Engineer: An arginine sits on a loop in the site this antibody Fv is modelled against, on heat shock protein HslJ from Rhodobacterales.

The target: MTRIILAFALALITLSACKKDETVAGYDGEKLWILTEIDGVEFAARATLLFGEDNKVTGQAPCNSFFTKQTKPYPWIGFDPIGSTRMACPEMNKETLFFNTLGKMTLAEVSGDVMILSNDSGRQMVFKAAPTDG

The starting design: VH: EVQLVESGAEVKKPGASVKVSCKASGYYFSFSIFTWVRQAPGQGLEWMGWIDIARGNTNYAQRLQGRVTMTTDTSTSTAYMELRSLRSDDTAVYYCARDQIMYYSDGSYTSPPWGQGTLVTVSS VL: DIQMTQSPSSLSASVGDRVTITCRASQSVYSYLNWYQQKPGKAPKLLISAASILQSGVPSRFSGSGSGTDFTLTISSLQPDDFATYYCQQEYSTPYTFGQGTKLEIK

The two are predicted to dock like this:
């Protein structure tokens, strides 16, 4: 009980401290976010997010380059529309899962090198920042 | 609403080169693949190749290898296809297509746009 | 290169007919197969992607099926607007080759 409560409190404190200025608008160098998990399951293909100026978001899905717009300010997030190229590749099922899940995310939480996207239906995506050389 | 507008018709002599332009409207030009397809009079469609701006690479049909170059100019949102050492059998309508699909939250989506076609006539 | 062979090369049919056009790939393209419609003087129009996904604004009388090497475009009840040339195209491996086309004419 105490350990669980403490972990939640630490997560909430760190996410609140990092929310506004260390994600899209306040970070001088843009972080490349690499997807590691969807709903607690390892995502065994490459998928990335990069937040840019003017609510622009770009990335790589398993098969295609894509772009979208951030429709709500941090920490409430939304991605609509999602535009992509149309190349086929063996990972198309994972790409479909990635786009479908991303389009349903409504909340973003950032703590250091970890970003968690989630929604009210309990879906979750975990990203890690790409390593800096260094 | 995405539109592709190609350059006007051209008449060339054998051995010359042609460069067809394809101007795109809309945003995110740099995250596009532009595909070129040609069609000789009364014939079927022939895939020529594509240029992937985001990955910085091209892929050309083998039978055109060494004669074709596809480029882009991001500042003008324009894709180009240049075909060199023209022969009479290069007479065709040249189409550009933007290989891009947009998905919206209401479940709607757009089909990939095509240019109107550019007639290139190669005659002696 | 993956060769795409359409059958038939031309077809005469009446309004109201059910029309079937086939496309065979020289090797598996899985489901990465498009169908296009082209009318004289116009750019091709994408009807179906990924073998069976009907594009926005395309009438529901058009359908696609198949996977691997054998694919079918079906028009369930032919309309006057459907007289055109139809092309399949594989998008599995470059060059993304087209079939030779099927010209659909009114009988």
């Amino acid at each position: 009980m105490t350990r669980i409560i403490l972990a939640f409190a630490l997560a909430l404190i760190t996410l609140s401290a990092c929310k506004k200025d260390e994600t899209v608008a306040g970070y001088d160098g843009e972080k490349l976010w690499i997807l590691t998990e969807i709903d607690g399951v390892e995502f065994a293909a490459r998928a990335t997010l990069l937040f840019g100026e003017d609510n622009k978001v770009t990335g790589q899905a398993p098969c295609n380059s894509f772009f979208t717009k951030q429709t709500k300010p941090y920490p409430w997030i939304g991605f609509d529309p999602i535009g992509s190229t149309r190349m086929a590749c063996p990972e198309m099922n994972k790409e479909t899962l990635f786009f479908n899940t991303l389009g349903k995310m409504t909340l973003a939480e950032v703590s250091g090198d970890v970003m968690i996207l989630s929604n009210d239906s309990g879906r979750q995506m975990v990203f890690k920042a790409a390593p800096t050389d260094g | 609403e995405v539109q592709l507008v190609e350059s006007g018709a051209e008449v060339k002599k054998p051995g010359a080169s042609v460069k067809v332009s394809c101007k795109a409207s809309g945003y995110y030009f740099s995250f596009s693949i532009f595909t070129w397809v040609r069609q000789a009079p009364g014939q079927g469609l022939e895939w020529m190749g594509w240029i992937d701006i985001a990955r910085g690479n091209t892929n050309y049909a083998q039978r055109l290898q060494g004669r074709v170059t596809m480029t882009t100019d991001t500042s003008t949102s324009t894709a180009y296809m240049e075909l060199r050492s023209l022969r009479s059998d290069d007479t065709a309508v040249y189409y550009c297509a933007r290989d891009q699909i947009m998905y919206y939250s209401d479940g709607s989506y757009t089909s990939p746009p095509w240019g109107q076609g550019t007639l290139v006539t190669v005659s002696s | 290169d993956i060769q795409m062979t359409q059958s038939p090369s031309s077809l005469s049919a009446s309004v109201g007919d059910r029309v079937t056009i086939t496309c065979r790939a020289s090797q598996s393209v899985y489901s990465y197969l498009n169908w296009y419609q082209q009318k004289p003087g116009k750019a091709p129009k994408l009807l179906i992607s990924a073998a069976s996904i009907l594009q926005s604004g395309v009438p529901s009388r058009f359908s696609g099926s198949g996977s691997g090497t054998d694919f079918t475009l079906t028009i369930s009840s032919l309309q006057p607007d459907d007289f055109a040339t139809y092309y399949c195209q594989q998008e599995y491996s470059t060059p993304y080759t087209f079939g030779q086309g099927t010209k659909l004419e009114i009988k």

Analyst: That is target R86, initially salt-bridged to heavy-chain D99 and light-chain E91, numbering each chain sequentially. Every structure here, and every gain, loss or tie, is computed rather than measured.

Engineer: Do heavy-chain F31D and Y104I make this a better binder?

Analyst: No, it is predicted to be about the same, so neither stays. In CDR-H1, aspartate gives up the ring's packing against target T58 and F67. In CDR-H3, residue 104 moves from target P81 to I82, S84 and F99 as the pose shifts. Losses and gains may cancel.

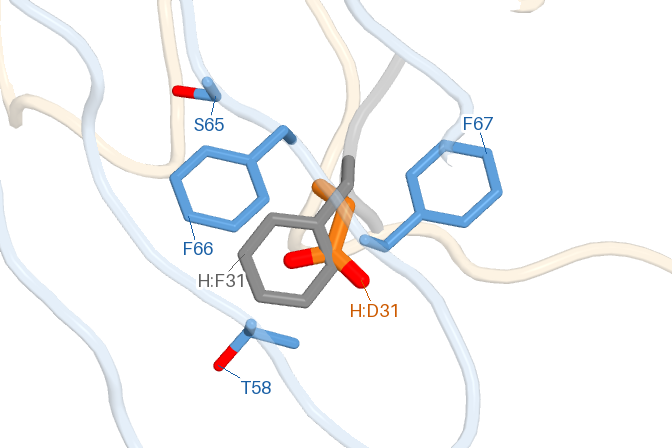
Heavy-chain F31D, old side chain gray and new orange, with target T58, S65, F66 and F67 in blue. Only one of the repeated predictions is pictured each time, with dashes for its possible hydrogen bonds; the text follows the consensus of the predictions, so the two can differ.

Engineer: Tell me whether heavy-chain D106T with light-chain S31D affects binding.

Analyst: It seems to: predicted binding improves greatly, making this the best design so far. Light-chain D31, in CDR-L1, forms a salt bridge to target R86 where serine had no lasting contact. The pose shifts, and heavy-chain D99 loses its own bridge. Heavy-chain 106 has no stable contact either way, so the new charge pair is the likelier cause, though it isn't isolated.

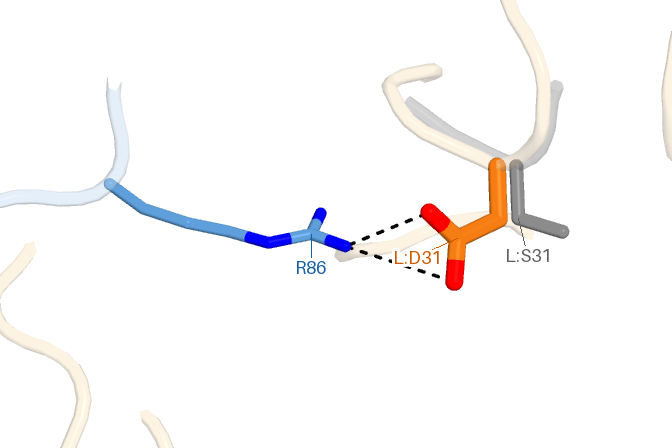
Light-chain S31D beside target R86, with the old binder laid onto the new pose.

Engineer: How would heavy-chain Y104K with light-chain D31G and Y32K change engagement?

Analyst: It weakens predicted engagement sharply, leaving no reliable pose. The light chain loses its salt bridge and ring contact with target R86, and the heavy chain loses the ring against target F99. A lysine near that arginine may also repel it.

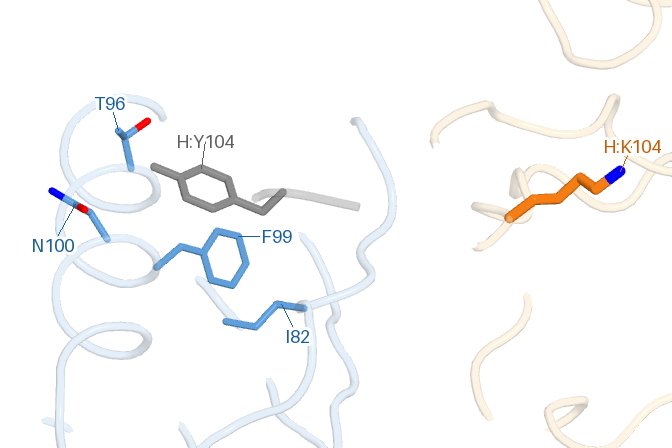
Heavy-chain Y104K, laid onto the earlier pose, near target I82 and F99.

Engineer: Is the heavy-chain F31Y, Y104N, Y109F mutant predicted to be the better binder?

Analyst: No, far worse, and it can't be placed with confidence. Heavy-chain F31 lay against target T58, and Y104 against target F99. Heavy-chain Y109 hydrogen-bonded to target R86, probably through the hydroxyl that phenylalanine lacks. Any of these edits could be responsible.

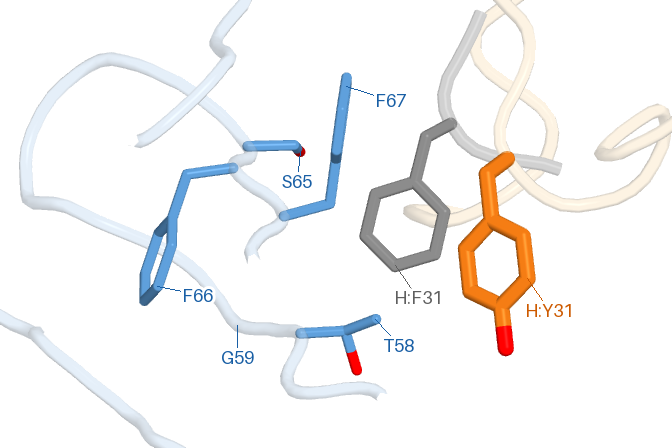
Heavy-chain F31Y, laid onto the earlier pose, near target T58 and F67.

Engineer: Do heavy-chain Y103I and light-chain Y92N make a better binder?

Analyst: No, a worse one, by prediction. The CDR-H3 tyrosine covers target F67, P81 and G83, while the CDR-L3 tyrosine rests on target A88. Both smaller replacements only graze the target, suggesting that lost packing is the cost.

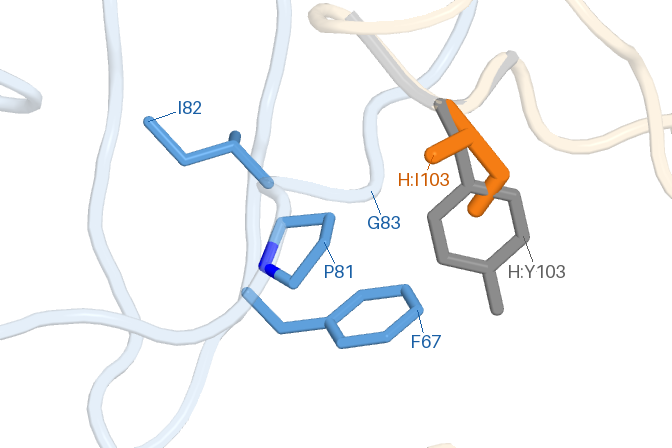
Heavy-chain Y103I with target F67, P81, I82 and G83.

Engineer: Tell me whether heavy-chain I101W with Y103T affects binding.

Analyst: It seems to: modelled binding weakens greatly. Tryptophan keeps isoleucine's contacts with target F67 and S84 and trades G83 for T85, but threonine hardly reaches the patch tyrosine covered. The missing ring, the added bulk or both may hurt.

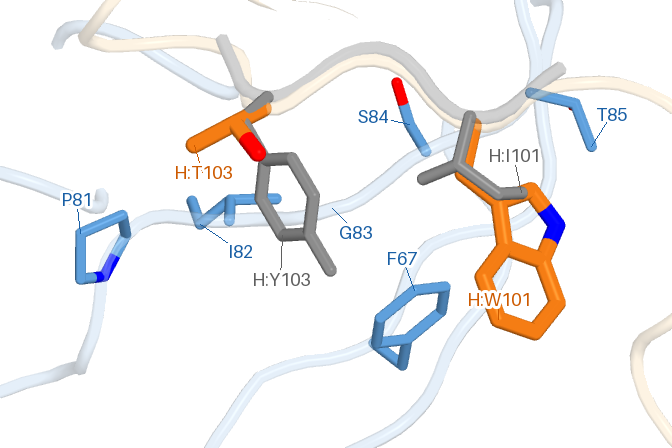
Heavy-chain I101W and Y103T with target F67 and P81 through T85.

Engineer: How would heavy-chain Q100H and Y104I with light-chain D31Q change engagement?

Analyst: It is predicted to weaken severely, with no dependable pose. Heavy-chain Q100 only brushed target S84, and Y104I appeared earlier in a neutral mutant. That casts suspicion on the light-chain glutamine, which has no charge to pair with target R86.

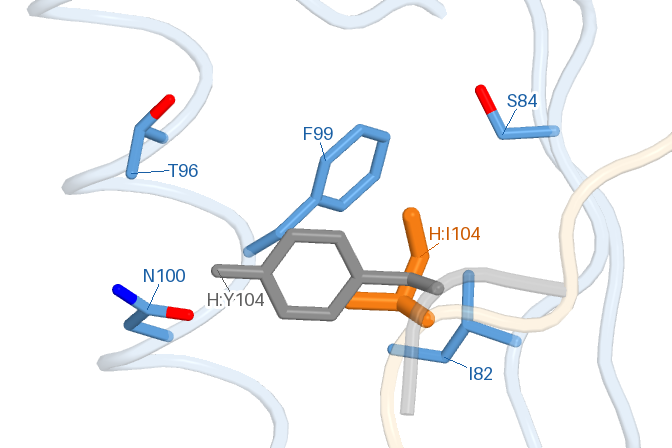
Heavy-chain Y104I with target I82, S84 and F99.

Engineer: Is the heavy-chain I33L, R55G mutant predicted to be better?

Analyst: No, comparable, and it isn't kept. Residue 33, in CDR-H1, lets go of target T85 and M87. Residue 55, in CDR-H2, loses hydrogen bonds to target Q60 and the backbone of A61, C63 and N64. These may be dispensable, or offset by heavy-chain F31 moving onto target S65 and F67.

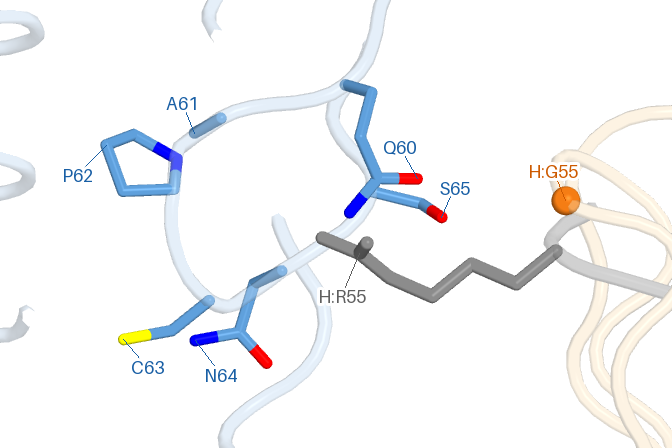
Heavy-chain R55G with target Q60 through S65.

Engineer: Do heavy-chain D52L and S105A with light-chain Y96S make a better binder?

Analyst: No, a far worse one in the prediction, without a credible pose. Heavy-chain D52 only skimmed target S65 and M87, heavy-chain S105 target P81, and light-chain Y96 target M87. Such faint contacts don't explain the drop.

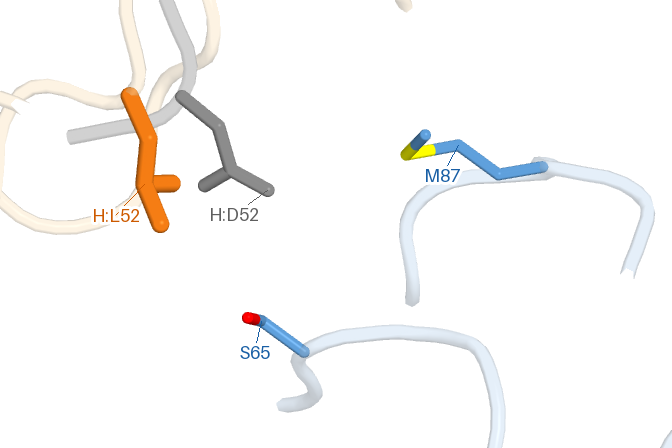
Heavy-chain D52L, laid onto the earlier pose, near target S65 and M87.

Engineer: Tell me whether heavy-chain R55K with light-chain Y92A affects binding.

Analyst: It seems to: predicted binding weakens. Of arginine's hydrogen bonds, lysine retains only that to the target C63 backbone, and alanine scarcely reaches target A88. Since heavy-chain R55G was tolerated, the lost light-chain ring is the stronger suspect.

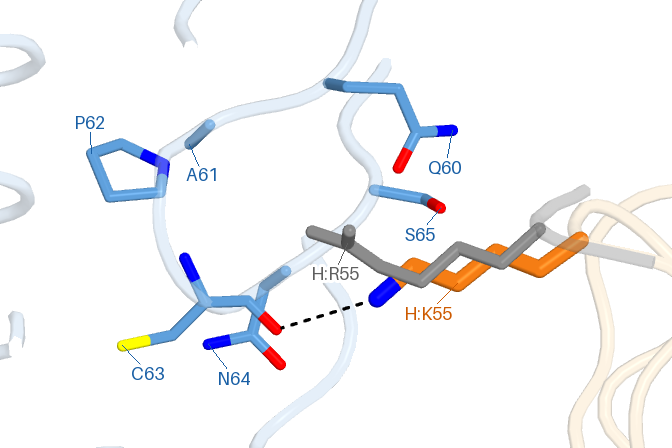
Heavy-chain R55K with target Q60 through S65.

Engineer: How would heavy-chain Y103S with light-chain Y96R change engagement?

Analyst: It weakens computed engagement greatly. The new CDR-L3 arginine hydrogen-bonds to the target R86 backbone, but serine abandons the packing on target F67, P81 and G83. That largely nonpolar patch again seems to want a broad ring.

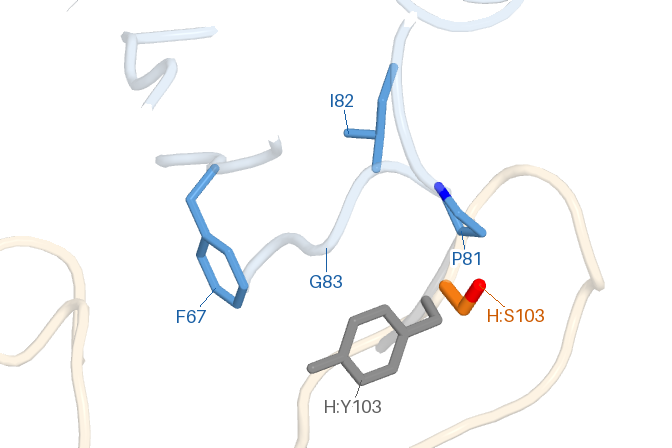
Heavy-chain Y103S with target F67, P81, I82 and G83.

Engineer: Is the mutant with heavy-chain M102V and Y104I plus light-chain Y96R predicted to be better?

Analyst: Yes, predicted better, and it becomes the best design so far. Heavy-chain 102 and 104 keep their backbone hydrogen bonds to target S84 and I82. Valine leans on target S84 instead of R86, while isoleucine keeps target F99 and adds packing on I82 and S84. The light-chain arginine makes only glancing contact. Beta-branched residues favor an extended backbone, which may suit this pairing, but no edit earns sole credit.

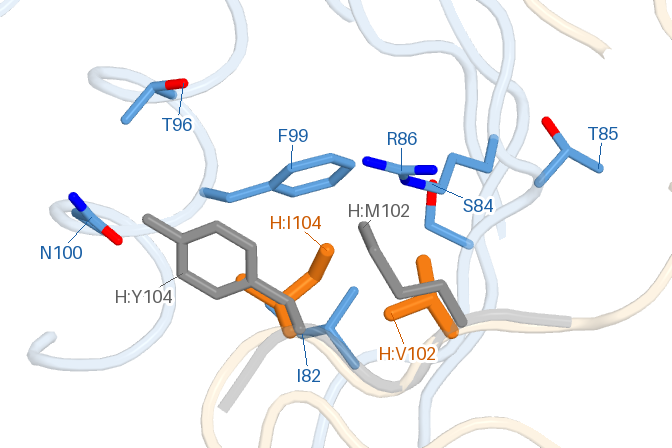
Heavy-chain Y104I and M102V with target I82, S84, R86 and F99.

Engineer: Do heavy-chain D52N, R55Y and Y109K make a better binder?

Analyst: No, it is expected to be worse. Lysine replaces tyrosine's hydrogen bond and packing on target R86 with a nearby positive charge, a plausible penalty. In CDR-H2, residue 55 trades bonds to the target A61, C63 and N64 backbone for contact with Q60, and residue 52 stays marginal.

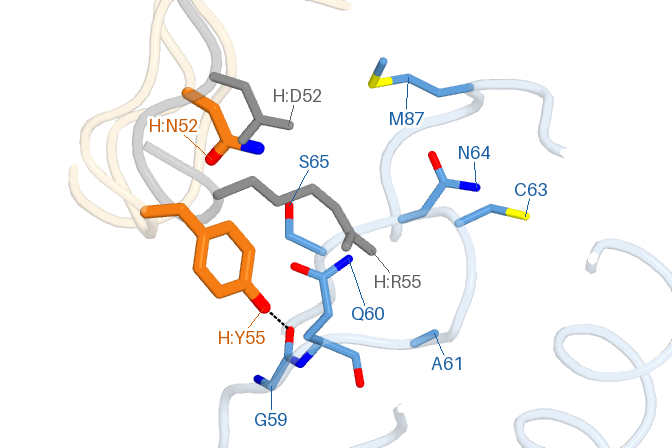
Heavy-chain R55Y and D52N with target Q60, C63, S65 and M87.

Engineer: Tell me whether heavy-chain Y28V with light-chain D31Q affects binding.

Analyst: It seems to: predicted binding falls steeply. Valine loses the CDR-H1 ring's contact with target K56 and F67, and glutamine loses the salt bridge to target R86. Light-chain E91 picks up a bridge to that arginine, apparently without making up the loss.

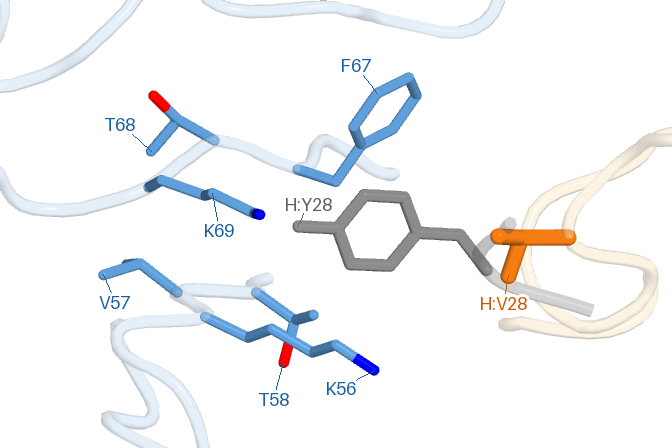
Heavy-chain Y28V with target K56, T58 and F67.

Engineer: How would heavy-chain Y103F and I104Y with light-chain E91D change engagement?

Analyst: It weakens modelled engagement. Phenylalanine keeps most of its patch but slips off target I82. Tyrosine gains a hydrogen bond to target N100 yet loses packing on I82 and S84. The light-chain acid stays at the fringe of target R86, so looser packing around target I82 may be the cause.

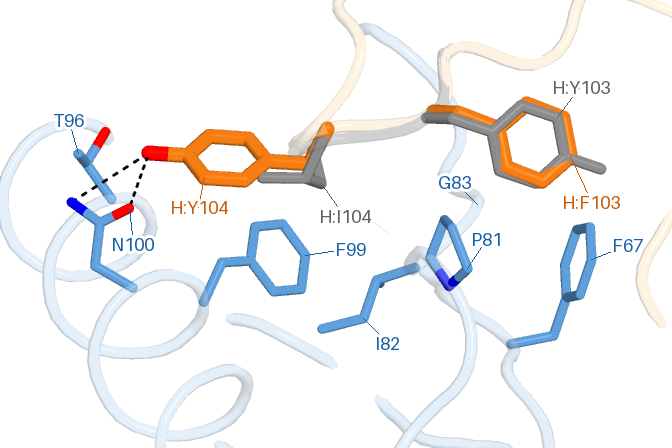
Heavy-chain I104Y and Y103F with target F67, I82, F99 and N100.

Engineer: Is the heavy-chain F31W, I101V, I104T mutant predicted to be better?

Analyst: No, predicted far worse, with no trustworthy pose. Tryptophan adds bulk by target T58, valine shortens a side chain lying on target F67 and G83 through T85, and threonine brings polarity beside target I82 and F99. Their effects can't be separated.

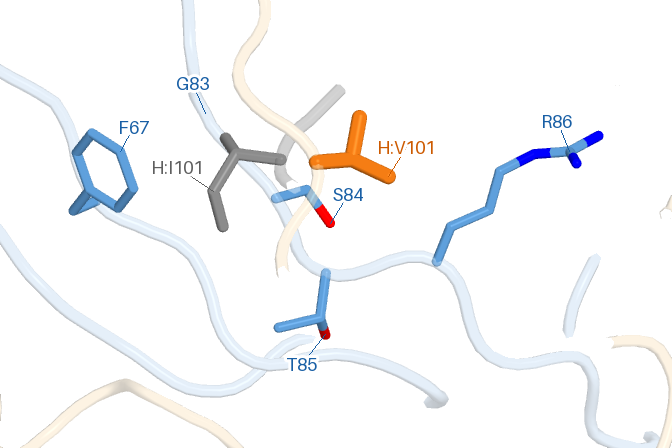
Heavy-chain I101V, laid onto the earlier pose, near target F67 and G83 through R86.

Engineer: Do heavy-chain F31D and S111G make a better binder?

Analyst: Yes, they are predicted to, and both stay. Aspartate swaps packing on target T58 for a hydrogen bond from its backbone to target S65. Heavy-chain 111 has no lasting contact either way, though glycine may ease the CDR-H3 conformation. Other contacts disappear, including heavy-chain Y28 with target F67, so the gain is only partly explained.

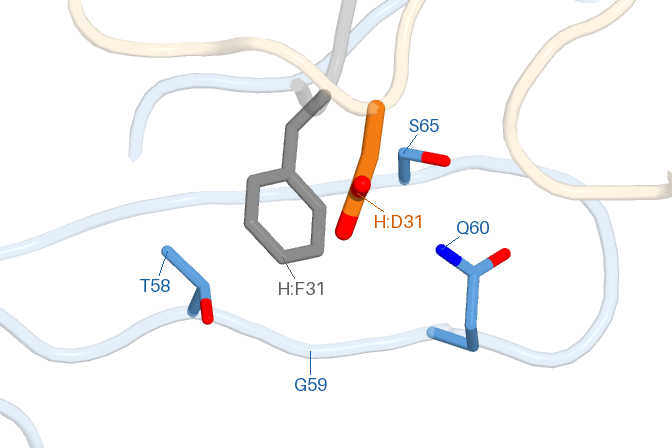
Heavy-chain F31D with target T58, G59, Q60 and S65.

Engineer: Which design is best overall?

Analyst: That one, predicted far better than the start. It carries heavy-chain F31D, M102V, Y104I, D106T and S111G, with light-chain S31D and Y96R.

Its sequence: VH: EVQLVESGAEVKKPGASVKVSCKASGYYFSDSIFTWVRQAPGQGLEWMGWIDIARGNTNYAQRLQGRVTMTTDTSTSTAYMELRSLRSDDTAVYYCARDQIVYISTGSYTGPPWGQGTLVTVSS VL: DIQMTQSPSSLSASVGDRVTITCRASQSVYDYLNWYQQKPGKAPKLLISAASILQSGVPSRFSGSGSGTDFTLTISSLQPDDFATYYCQQEYSTPRTFGQGTKLEIK

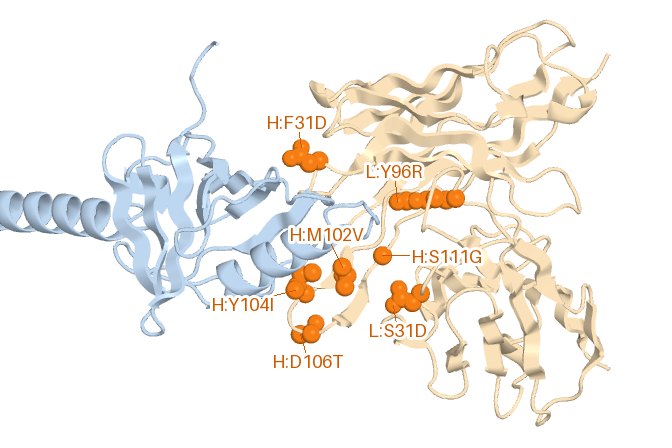
The final complex, target pale blue and binder pale orange, with side chains that differ from the start as orange spheres.

Engineer: What does this target want from a binder?

Analyst: The edits come in groups, so this is inference. The predictions favor surrounding target R86 with an aspartate at light-chain 31 and tyrosines at light-chain 32 and heavy-chain 109, with light-chain Y92 on nearby target A88. They favor a CDR-H3 that pairs its backbone with target I82 and S84, using branched hydrophobic residues at heavy-chain 102 and 104, while heavy-chain I101 and Y103 cover target F67 and G83. The hydrogen bonds of heavy-chain R55 look optional. They disfavor neutralizing light-chain D31, placing lysine beside target R86, shrinking heavy-chain Y103 or light-chain Y92, and putting small polar or charged residues at heavy-chain 104.